The target is a lipid/polyisoprenoid-binding YceI-like domain-containing protein from a Flavobacteriaceae bacterium: MKKTLLFTLLISVNLCSQEFWEIDSNSSFIKYSGNHFLHNWDAQNDEISGLLNIENGTIDNVGVIAKVKDFNSGNSSLDSNAMRVVEALQYPNVIFRSSLIEQNDDRVYLEGVLEFHGIKQNLKVEGKIESLEDQIKINMDFIIKLSDFEIKRPSLLFRKVEDEILVEINLNFDPA

The starting design is a 63-residue minibinder: MKKKTKKEKKYEILMEAYQTLFHTLLQMEDYVMEHGDGVVAKIKAKGVKVLLEIKAELQKLDQ

The two are predicted to dock like this:
Amino acid sequence: MKKTLLFTLLISVNLCSQEFWEIDSNSSFIKYSGNHFLHNWDAQNDEISGLLNIENGTIDNVGVIAKVKDFNSGNSSLDSNAMRVVEALQYPNVIFRSSLIEQNDDRVYLEGVLEFHGIKQNLKVEGKIESLEDQIKINMDFIIKLSDFEIKRPSLLFRKVEDEILVEINLNFDPA
Amino acid sequence: MKKKTKKEKKYEILMEAYQTLFHTLLQMEDYVMEHGDGVVAKIKAKGVKVLLEIKAELQKLDQ
């Protein structure tokens, strides 16, 4: 059993591949844009971690983690204020876990759960995907609402920071 | 590095000041709303006047 079956199982495992790909943080980012009547700003996170699982040539699931503290706007007052507003000491991570992935040519559709500020929300997004020999690129733009995550929106001159935040994701995965 | 004009250097300085002041005033507003501090509210109001002056100067430089 073990000799012949083990040899057969090894051949079968090689033909039925399961691959893990990981985010290359040097070439990946998440950027968000915030707006107020008086000023618009953005911040970028270049310290993204994540895994992409491929089973039999098809993307099976994706997980992405970013730390709130790693979003950098180039302005220390913004970065400090953002950390305070989202209570980053209590909720330091933004986490996405996929539940459904569909790919058609250069398009990808993701469903999953986004956890931010200790609140979980369903997220449904579409984007572009490019598969190269040693790299998978995923690019997406979408909107989140601060109120959906129970974040208190700061105000100035009786105007609140806009509820809708534009998020731009550019993820590059390499074989693990 | 070279070739930034005097206008471009002035714009960068004012934009940095504007951003810093804006986000500082957002935080001061939160403090005023939470604590009802009239002294901080008056300081914030003076800061808002300065913010709007910088905004006007930035708009001139952007033309």
């Amino acid at each position: 059993m073990k000799k012949t079956l083990l040899f057969t199982l090894l051949i079968s495992v090689n033909l039925c591949s399961q691959e893990f790909w990981e985010i290359d943080s040097n070439s990946s980012f998440i950027k968000y844009s915030g707006n107020h009547f008086l000023h618009n700003w953005d911040a970028q996170n270049d310290e993204i971690s994540g895994l992409l699982n491929i089973e039999n040539g098809t993307i099976d699931n994706v997980g992405v983690i970013a730390k709130v503290k790693d979003f950098n706007s180039g302005n220390s007052s913004l970065d400090s204020n953002a950390m305070r507003v989202v209570e980053a000491l209590q909720y330091p991570n933004v986490i996405f876990r996929s539940s459904l992935i569909e790919q058609n040519d250069d398009r990808v559709y993701l469903e999953g759960v986004l956890e931010f500020h200790g609140i979980k929300q369903n997220l449904k997004v579409e984007g572009k995907i490019e598969s190269l020999e040693d790299q998978i690129k995923i690019n997406m733009d979408f909107i989140i609402k601060l109120s959906d995550f129970e974040i208190k929106r700061p105000s100035l001159l009786f105007r609140k920071v806009e509820d809708e935040i534009l998020v731009e994701i550019n993820l590059n995965f390499d074989p693990a | 590095m070279k070739k930034k004009t005097k206008k471009e250097k002035k714009y960068e300085i004012l934009m940095e000041a504007y951003q810093t002041l804006f986000h500082t005033l957002l935080q001061m507003e939160d403090y005023v709303m939470e604590h009802g501090d009239g002294v901080v509210a008056k300081i914030k109001a003076k800061g808002v006047k300065v913010l709007l002056e910088i905004k006007a100067e930035l708009q001139k430089l952007d033309q």

The target site combines strand residues His36, His39 and Trp41, helical residues Ser77, Leu78, Asn81 and Arg84, and loops carrying Leu38, Asn75 and the stretch from Pro154 onward. The binder meets it mainly with its first helix, while its second reaches target Leu38 and Leu157. All structures and binding verdicts here are computed, and none has been checked by experiment.

The first mutant combines His23Phe, Asp30Glu and Val48Ile. In the starting binder, His23 lies against target Trp41, Ser77 and Leu78, Asp30 forms a salt bridge with Arg84, and Val48 rests on Leu157. The mutant is predicted to bind better and becomes the running best. Phe23 additionally reaches target His39 and Asn81, Glu30 keeps the salt bridge, and Ile48 extends to Leu156. Binder Gln19 also gains a hydrogen bond to His39. Fuller nonpolar packing probably helps, though no single replacement can take the credit.

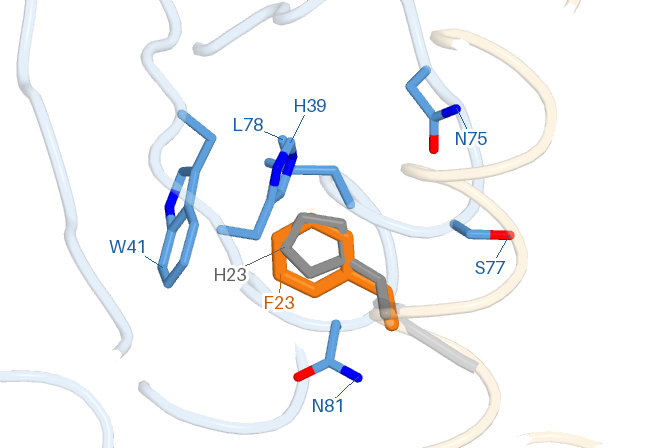
His23Phe near target His39, Trp41, Ser77, Leu78 and Asn81, with the old side chain gray, the new one orange and target residues blue. These views use one predicted model apiece and draw its polar contacts as dashes; only those that persist from model to model count as bonds in the text.

Glu29Met replaces a first-helix acid that only grazes target Ser155 and Leu156. Predicted binding is far worse, and the mutant is set aside. It has no reliable placement on the target. Such light contacts do not explain the drop, although this position may need a polar group.

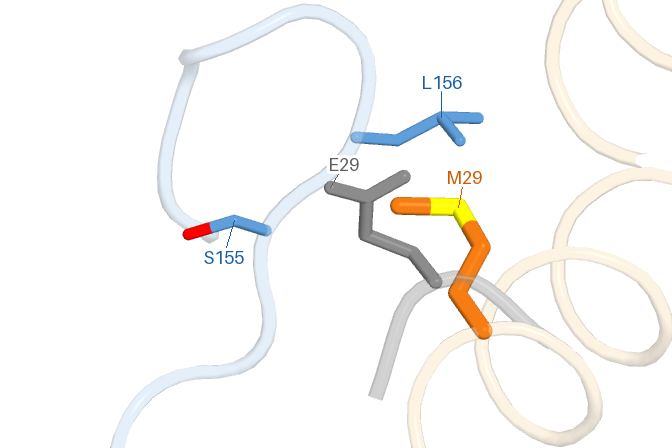
Glu29Met beside target Ser155 and Leu156, overlaid on the earlier design's pose.

Lys44Leu alters a second-helix residue with no lasting target contact. This replacement is predicted to be advantageous and joins the running best. Leu44 merely brushes target Leu156, but binder Glu29 now hydrogen-bonds to the backbone of Leu157 and Phe158, and binder Met33 packs against Phe158. The benefit may be indirect, with leucine helping the helices settle against this loop.

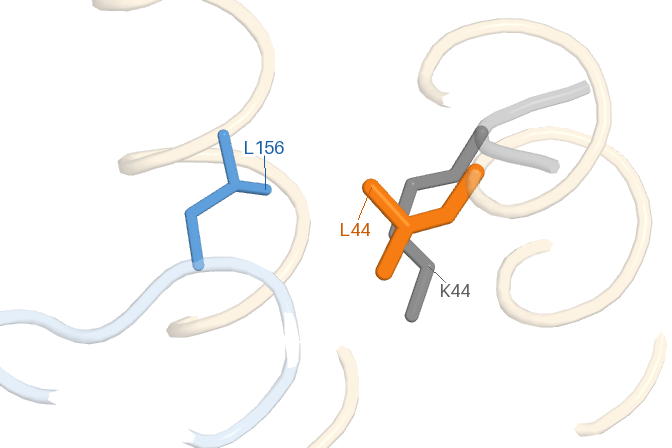
Lys44Leu near target Leu156.

Glu16Leu comes paired with Phe23Met. Binder Glu16 hydrogen-bonds to target Asn75, while Phe23 fills the space among His39, Trp41, Ser77, Leu78 and Asn81. The pair is predicted to be severely damaging and is dropped. Leu16 hardly reaches Asn75, Met23 loses His39 and Trp41, and binder Gln19 lets go of His39. A flexible methionine may be a poor substitute for a ring among aromatic neighbours, but the lost hydrogen bonds could matter too.

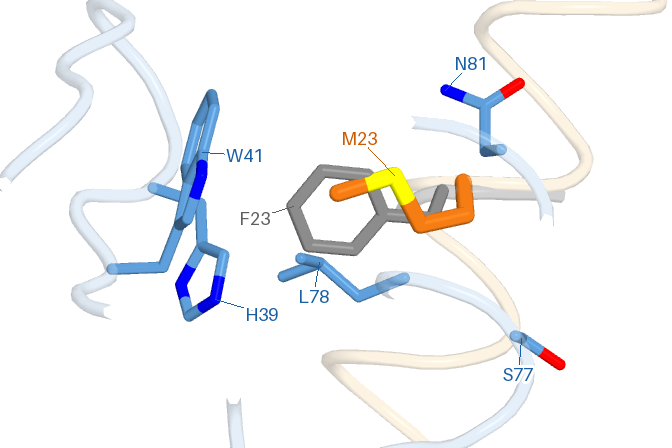
Phe23Met among target His39, Trp41, Ser77, Leu78 and Asn81.

Thr20Val exchanges the binder hydroxyl that hydrogen-bonds to target Asn75 for a methyl group. The mutant is predicted to bind much worse, so threonine stays. Val20 only skims Asn75 and Ser77, and binder Gln19 loses its bond to His39. Because the two side chains are nearly the same shape, the missing hydroxyl is the likely cause.

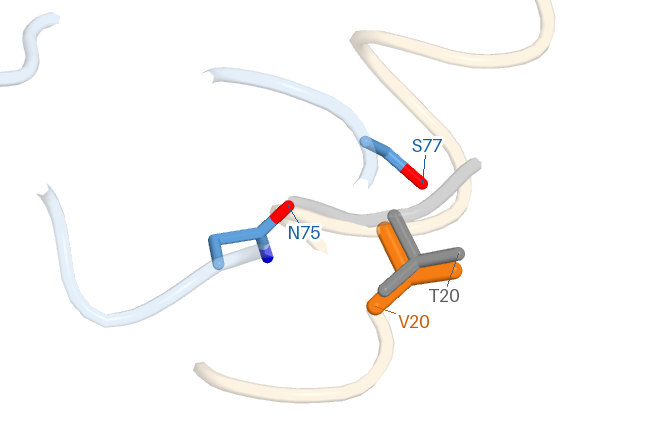
Thr20Val beside target Asn75 and Ser77.

The next mutant carries Leu25Ala and Gln27Ile, at binder positions that rest on target Leu156 and Arg84 respectively. It is predicted to bind worse and is not kept. Ala25 still meets Leu156, Ile27 adds Asn81 to its Arg84 contact, and binder Lys55 gains packing with Leu38. The contacts alone do not account for the loss. Alanine may cover the leucine too thinly, or isoleucine may suit its polar neighbours poorly.

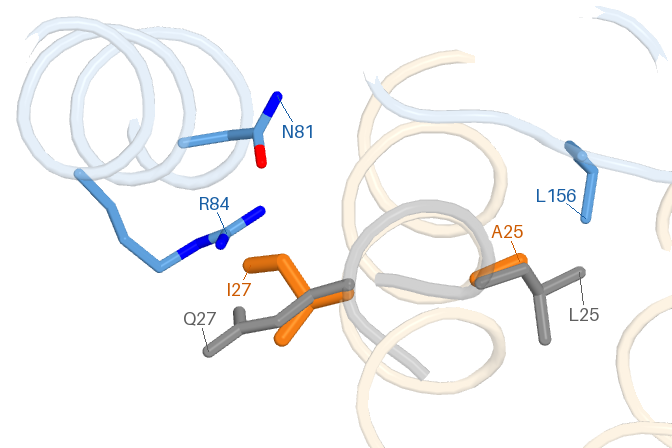
Gln27Ile and Leu25Ala with target Asn81, Arg84 and Leu156.

Glu29Asn shortens and neutralises a binder side chain that, in the running best, lies along target Ser155 and Leu156 and bonds to the backbone of Leu157 and Phe158. Predicted binding improves, and the replacement is carried forward. Asn29 hydrogen-bonds to both the backbone and the side chain of Ser155. Binder Gln19 gains packing with Leu78, while the Glu16 bond to Asn75 and the contacts of binder Leu26 with Leu156 and Met33 with Phe158 disappear. A short amide, able to donate and accept hydrogen bonds, seems to fit the serine well enough to outweigh these losses.

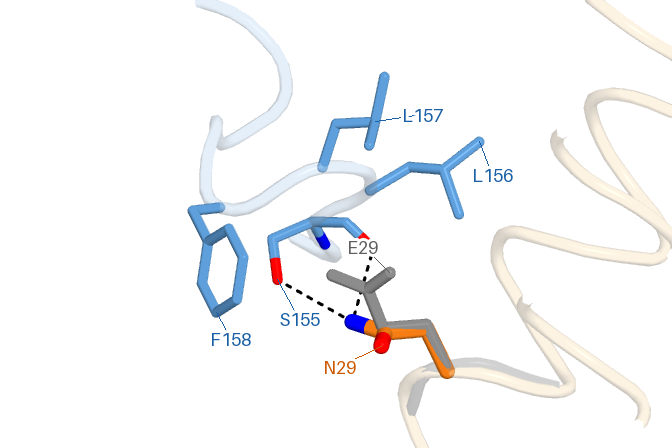
Glu29Asn along target Ser155, Leu156, Leu157 and Phe158.

Glu16Tyr and Met33Glu sit toward opposite ends of the binder's contact strip. Glu16 now makes only glancing contact with target Asn75, and Met33 has no steady partner. Together the replacements are predicted to be advantageous, giving a new running best. Tyr16 lies against Asn75, and Glu33 hydrogen-bonds to Ser155. Either could help by putting an underused position to work.

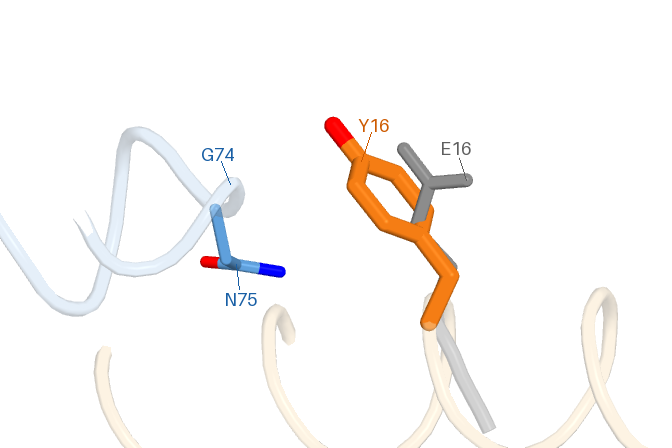
Glu16Tyr near target Gly74 and Asn75.

Phe22Glu puts an acid in place of the binder ring surrounded by target His36, Leu38, His39, Trp41 and Leu156. This mutant is predicted to bind far worse and is discarded. No dependable binding arrangement emerges. The change presumably both removes broad packing and forces a charge into a largely nonpolar pocket.

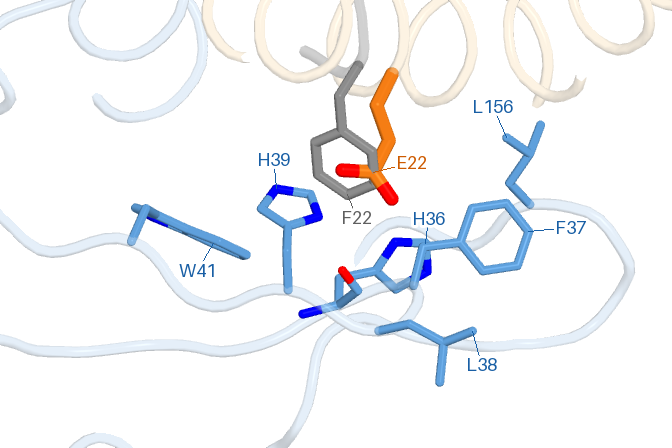
Phe22Glu among target His36, Leu38, His39, Trp41 and Leu156.

Gln27Tyr, Asn29His and Glu33Gln are introduced together. Binder Gln27 leans on target Arg84, while Asn29 and Glu33 both hydrogen-bond to Ser155. The combination is predicted to be highly damaging, leaving the running best unchanged. Tyr27 retains Arg84 and His29 keeps the bond to the Ser155 backbone, but His29 only packs against the serine's side chain and Gln33 scarcely reaches the residue. Weaker hydrogen bonding around Ser155 is a plausible explanation.

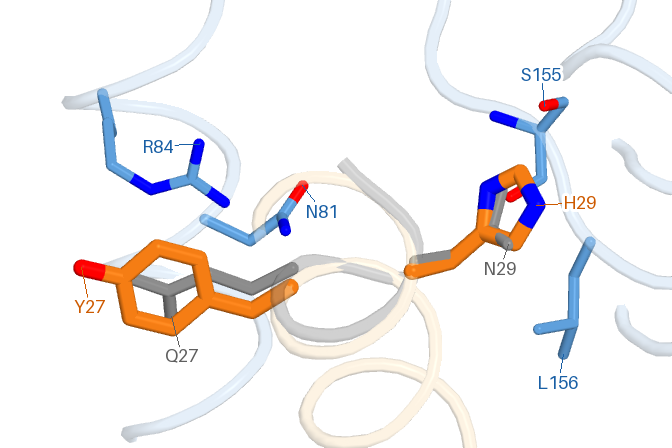
Asn29His and Gln27Tyr with target Asn81, Arg84, Ser155 and Leu156.

Another mutant joins Thr24Phe, Ile48Tyr and Lys55Leu. Binder Thr24 brushes target Ser77, Ile48 sits against Leu156 and Leu157, and Lys55 hydrogen-bonds to the Leu38 backbone. Predicted binding falls sharply, and none is retained. Phe24 gains nothing, Tyr48 touches the same leucines, and Leu55 loses the target. Binder Tyr16 also leaves Asn75, while Asn29 and Glu33 lose bonds to Ser155. These scattered losses suggest a shifted binder, perhaps from added bulk or the missing lysine anchor.

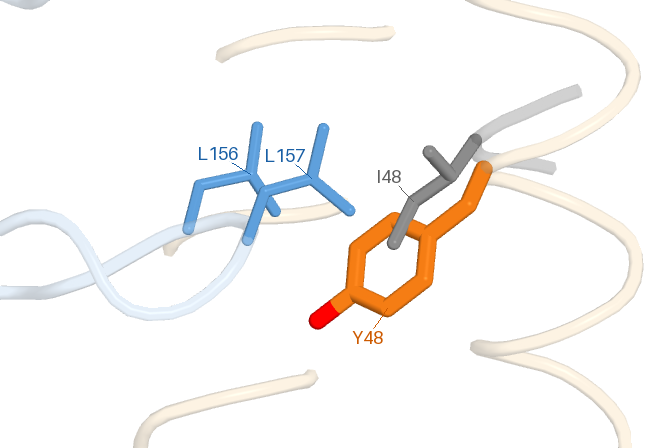
Ile48Tyr beside target Leu156 and Leu157.

Tyr18Glu, Glu33Gly and Leu52Arg span both binder helices. Tyr18 bonds to the backbone of target Leu38 and packs against His39, Glu33 bonds to Ser155, and Leu52 lightly touches Leu38. The mutant is predicted to bind much worse and is left behind. Glu18 stays against His39 and hydrogen-bonds to it but gives up Leu38, Gly33 has no stable contact, and Arg52 just grazes Leu157. The lost bonds may be responsible, and glycine can also loosen a helix.

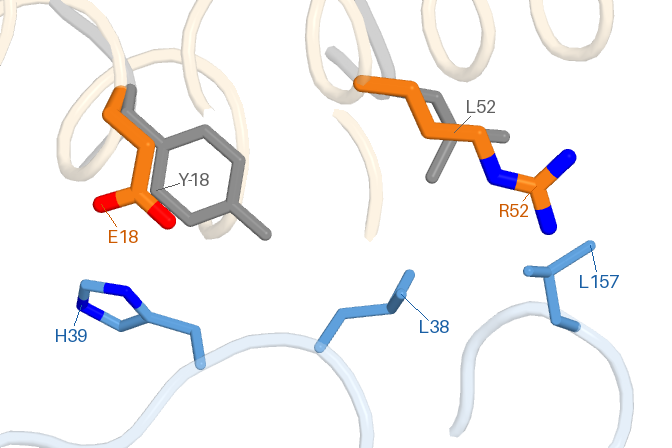
Tyr18Glu and Leu52Arg with target Leu38, His39 and Leu157.

Gln27Glu adds a negative charge to the binder side chain resting on target Arg84. The replacement is predicted to be tolerated, with no clear gain, so glutamine remains. Glu27 keeps the packing and forms a salt bridge. Since binder Glu30 already pairs with this arginine, another acid may have little to add.

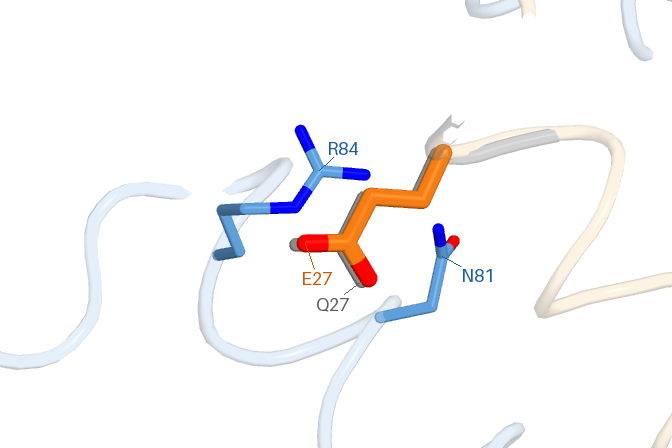
Gln27Glu near target Asn81 and Arg84.

Leu44Gln makes a polar residue of the binder leucine that brushes target Leu156. The mutant is predicted to bind worse, and leucine is kept. Gln44 makes the same faint contact, while distant binder Tyr16 loses its packing with Asn75. Leucine has outperformed both lysine and glutamine here, which suggests that a nonpolar side chain helps seat the binder.

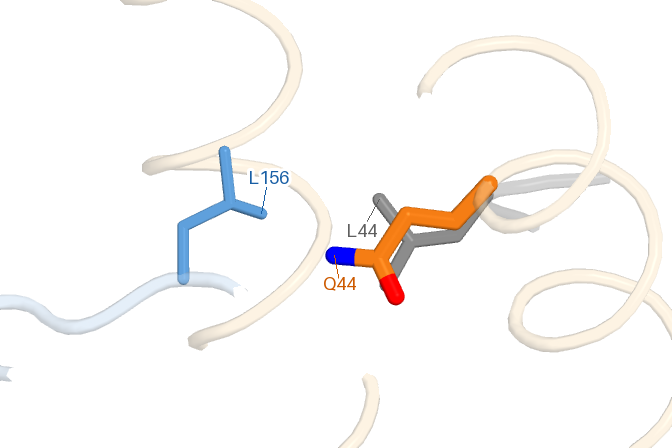
Leu44Gln near target Leu156.

Tyr16Asp swaps the binder ring lying against target Asn75 for a small acid. Predicted binding is about the same, and the running best keeps tyrosine. Asp16 hydrogen-bonds to Asn75, apparently making up for the lost packing. This position therefore does not seem to require an aromatic residue.

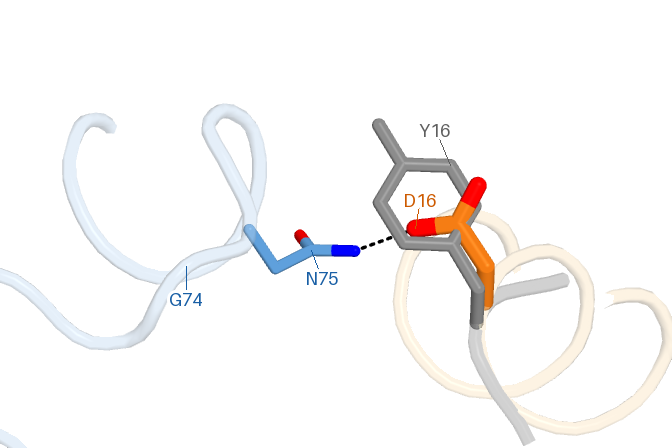
Tyr16Asp near target Gly74 and Asn75.

Leu25Arg accompanies Glu30Leu. Binder Leu25 packs against target Leu156, and Glu30 forms the salt bridge to Arg84. The two are predicted to be very damaging and are not adopted. The mutant finds no trustworthy position on the target. Either mismatch could be responsible, since one brings a charge to a leucine and the other takes an acid from an arginine.

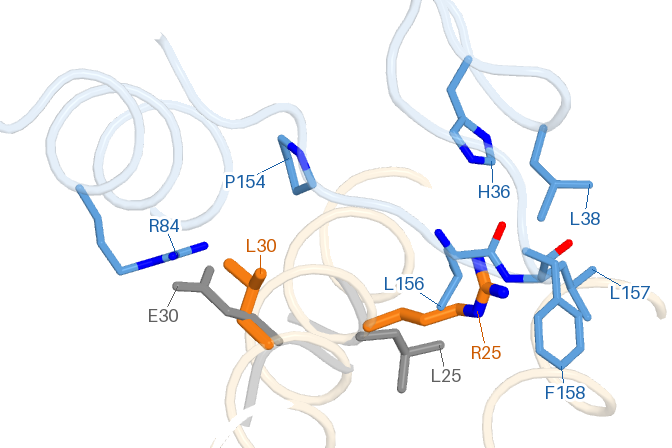
Leu25Arg and Glu30Leu near target Arg84, Pro154 and Leu156, overlaid on the earlier design's pose.

Tyr16Arg, Asn29Arg and Lys55Leu change binder residues that respectively pack against target Asn75, hydrogen-bond to Ser155 and hydrogen-bond to the Leu38 backbone. This mutant is predicted to bind far worse and is rejected. Its placement is too uncertain to assign contacts. Arginine may be too long to take over from Asn29, and leucine cannot make the lysine's bond, but the effects cannot be separated.

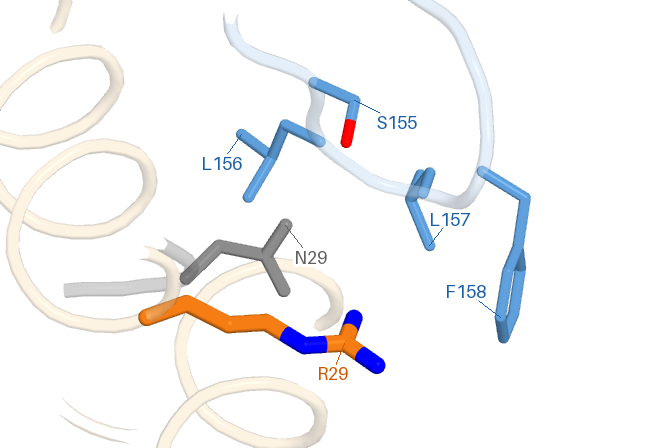
Asn29Arg along target Ser155 to Phe158, overlaid on the earlier design's pose.

The best design overall carries Glu16Tyr, His23Phe, Glu29Asn, Asp30Glu, Met33Glu, Lys44Leu and Val48Ile. It has a confidently modelled interface and is predicted to bind far better than the start: MKKKTKKEKKYEILMYAYQTLFFTLLQMNEYVEEHGDGVVAKILAKGIKVLLEIKAELQKLDQ

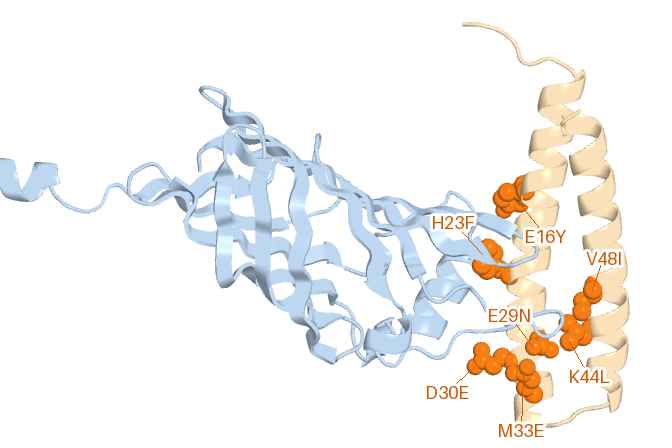
The final complex, with the target pale blue, the binder pale orange and side chains that differ from the start as orange spheres.

Against this target, the predictions favor a nonpolar centre. Binder Phe22 and Phe23 supply rings for the patch around target His39 and Trp41. Binder Leu25, Leu26 and Ile48 cover the target's Pro154 to Leu157 loop, with Leu44 in support.

Around that centre, they favor well-placed polar groups: a hydroxyl at binder position 20 for target Asn75, a short amide at 29 and an acid at 33 for Ser155, and an acid at 30 for Arg84. Binder Tyr18 and Lys55 hold the target's Leu38 backbone, and binder Gln19 bonds to His39. Position 16 accepts tyrosine or aspartate, and position 27 glutamine or glutamate.

The clearest things to avoid, judging from single replacements, are an acid at binder position 22, valine at 20, methionine at 29, and lysine or glutamine at 44. Shrinking Leu25, removing the ring at 23, enlarging Ile48 and giving up Tyr18, Glu30 or Lys55 also look unfavorable in the predictions, though each was tried only alongside other changes.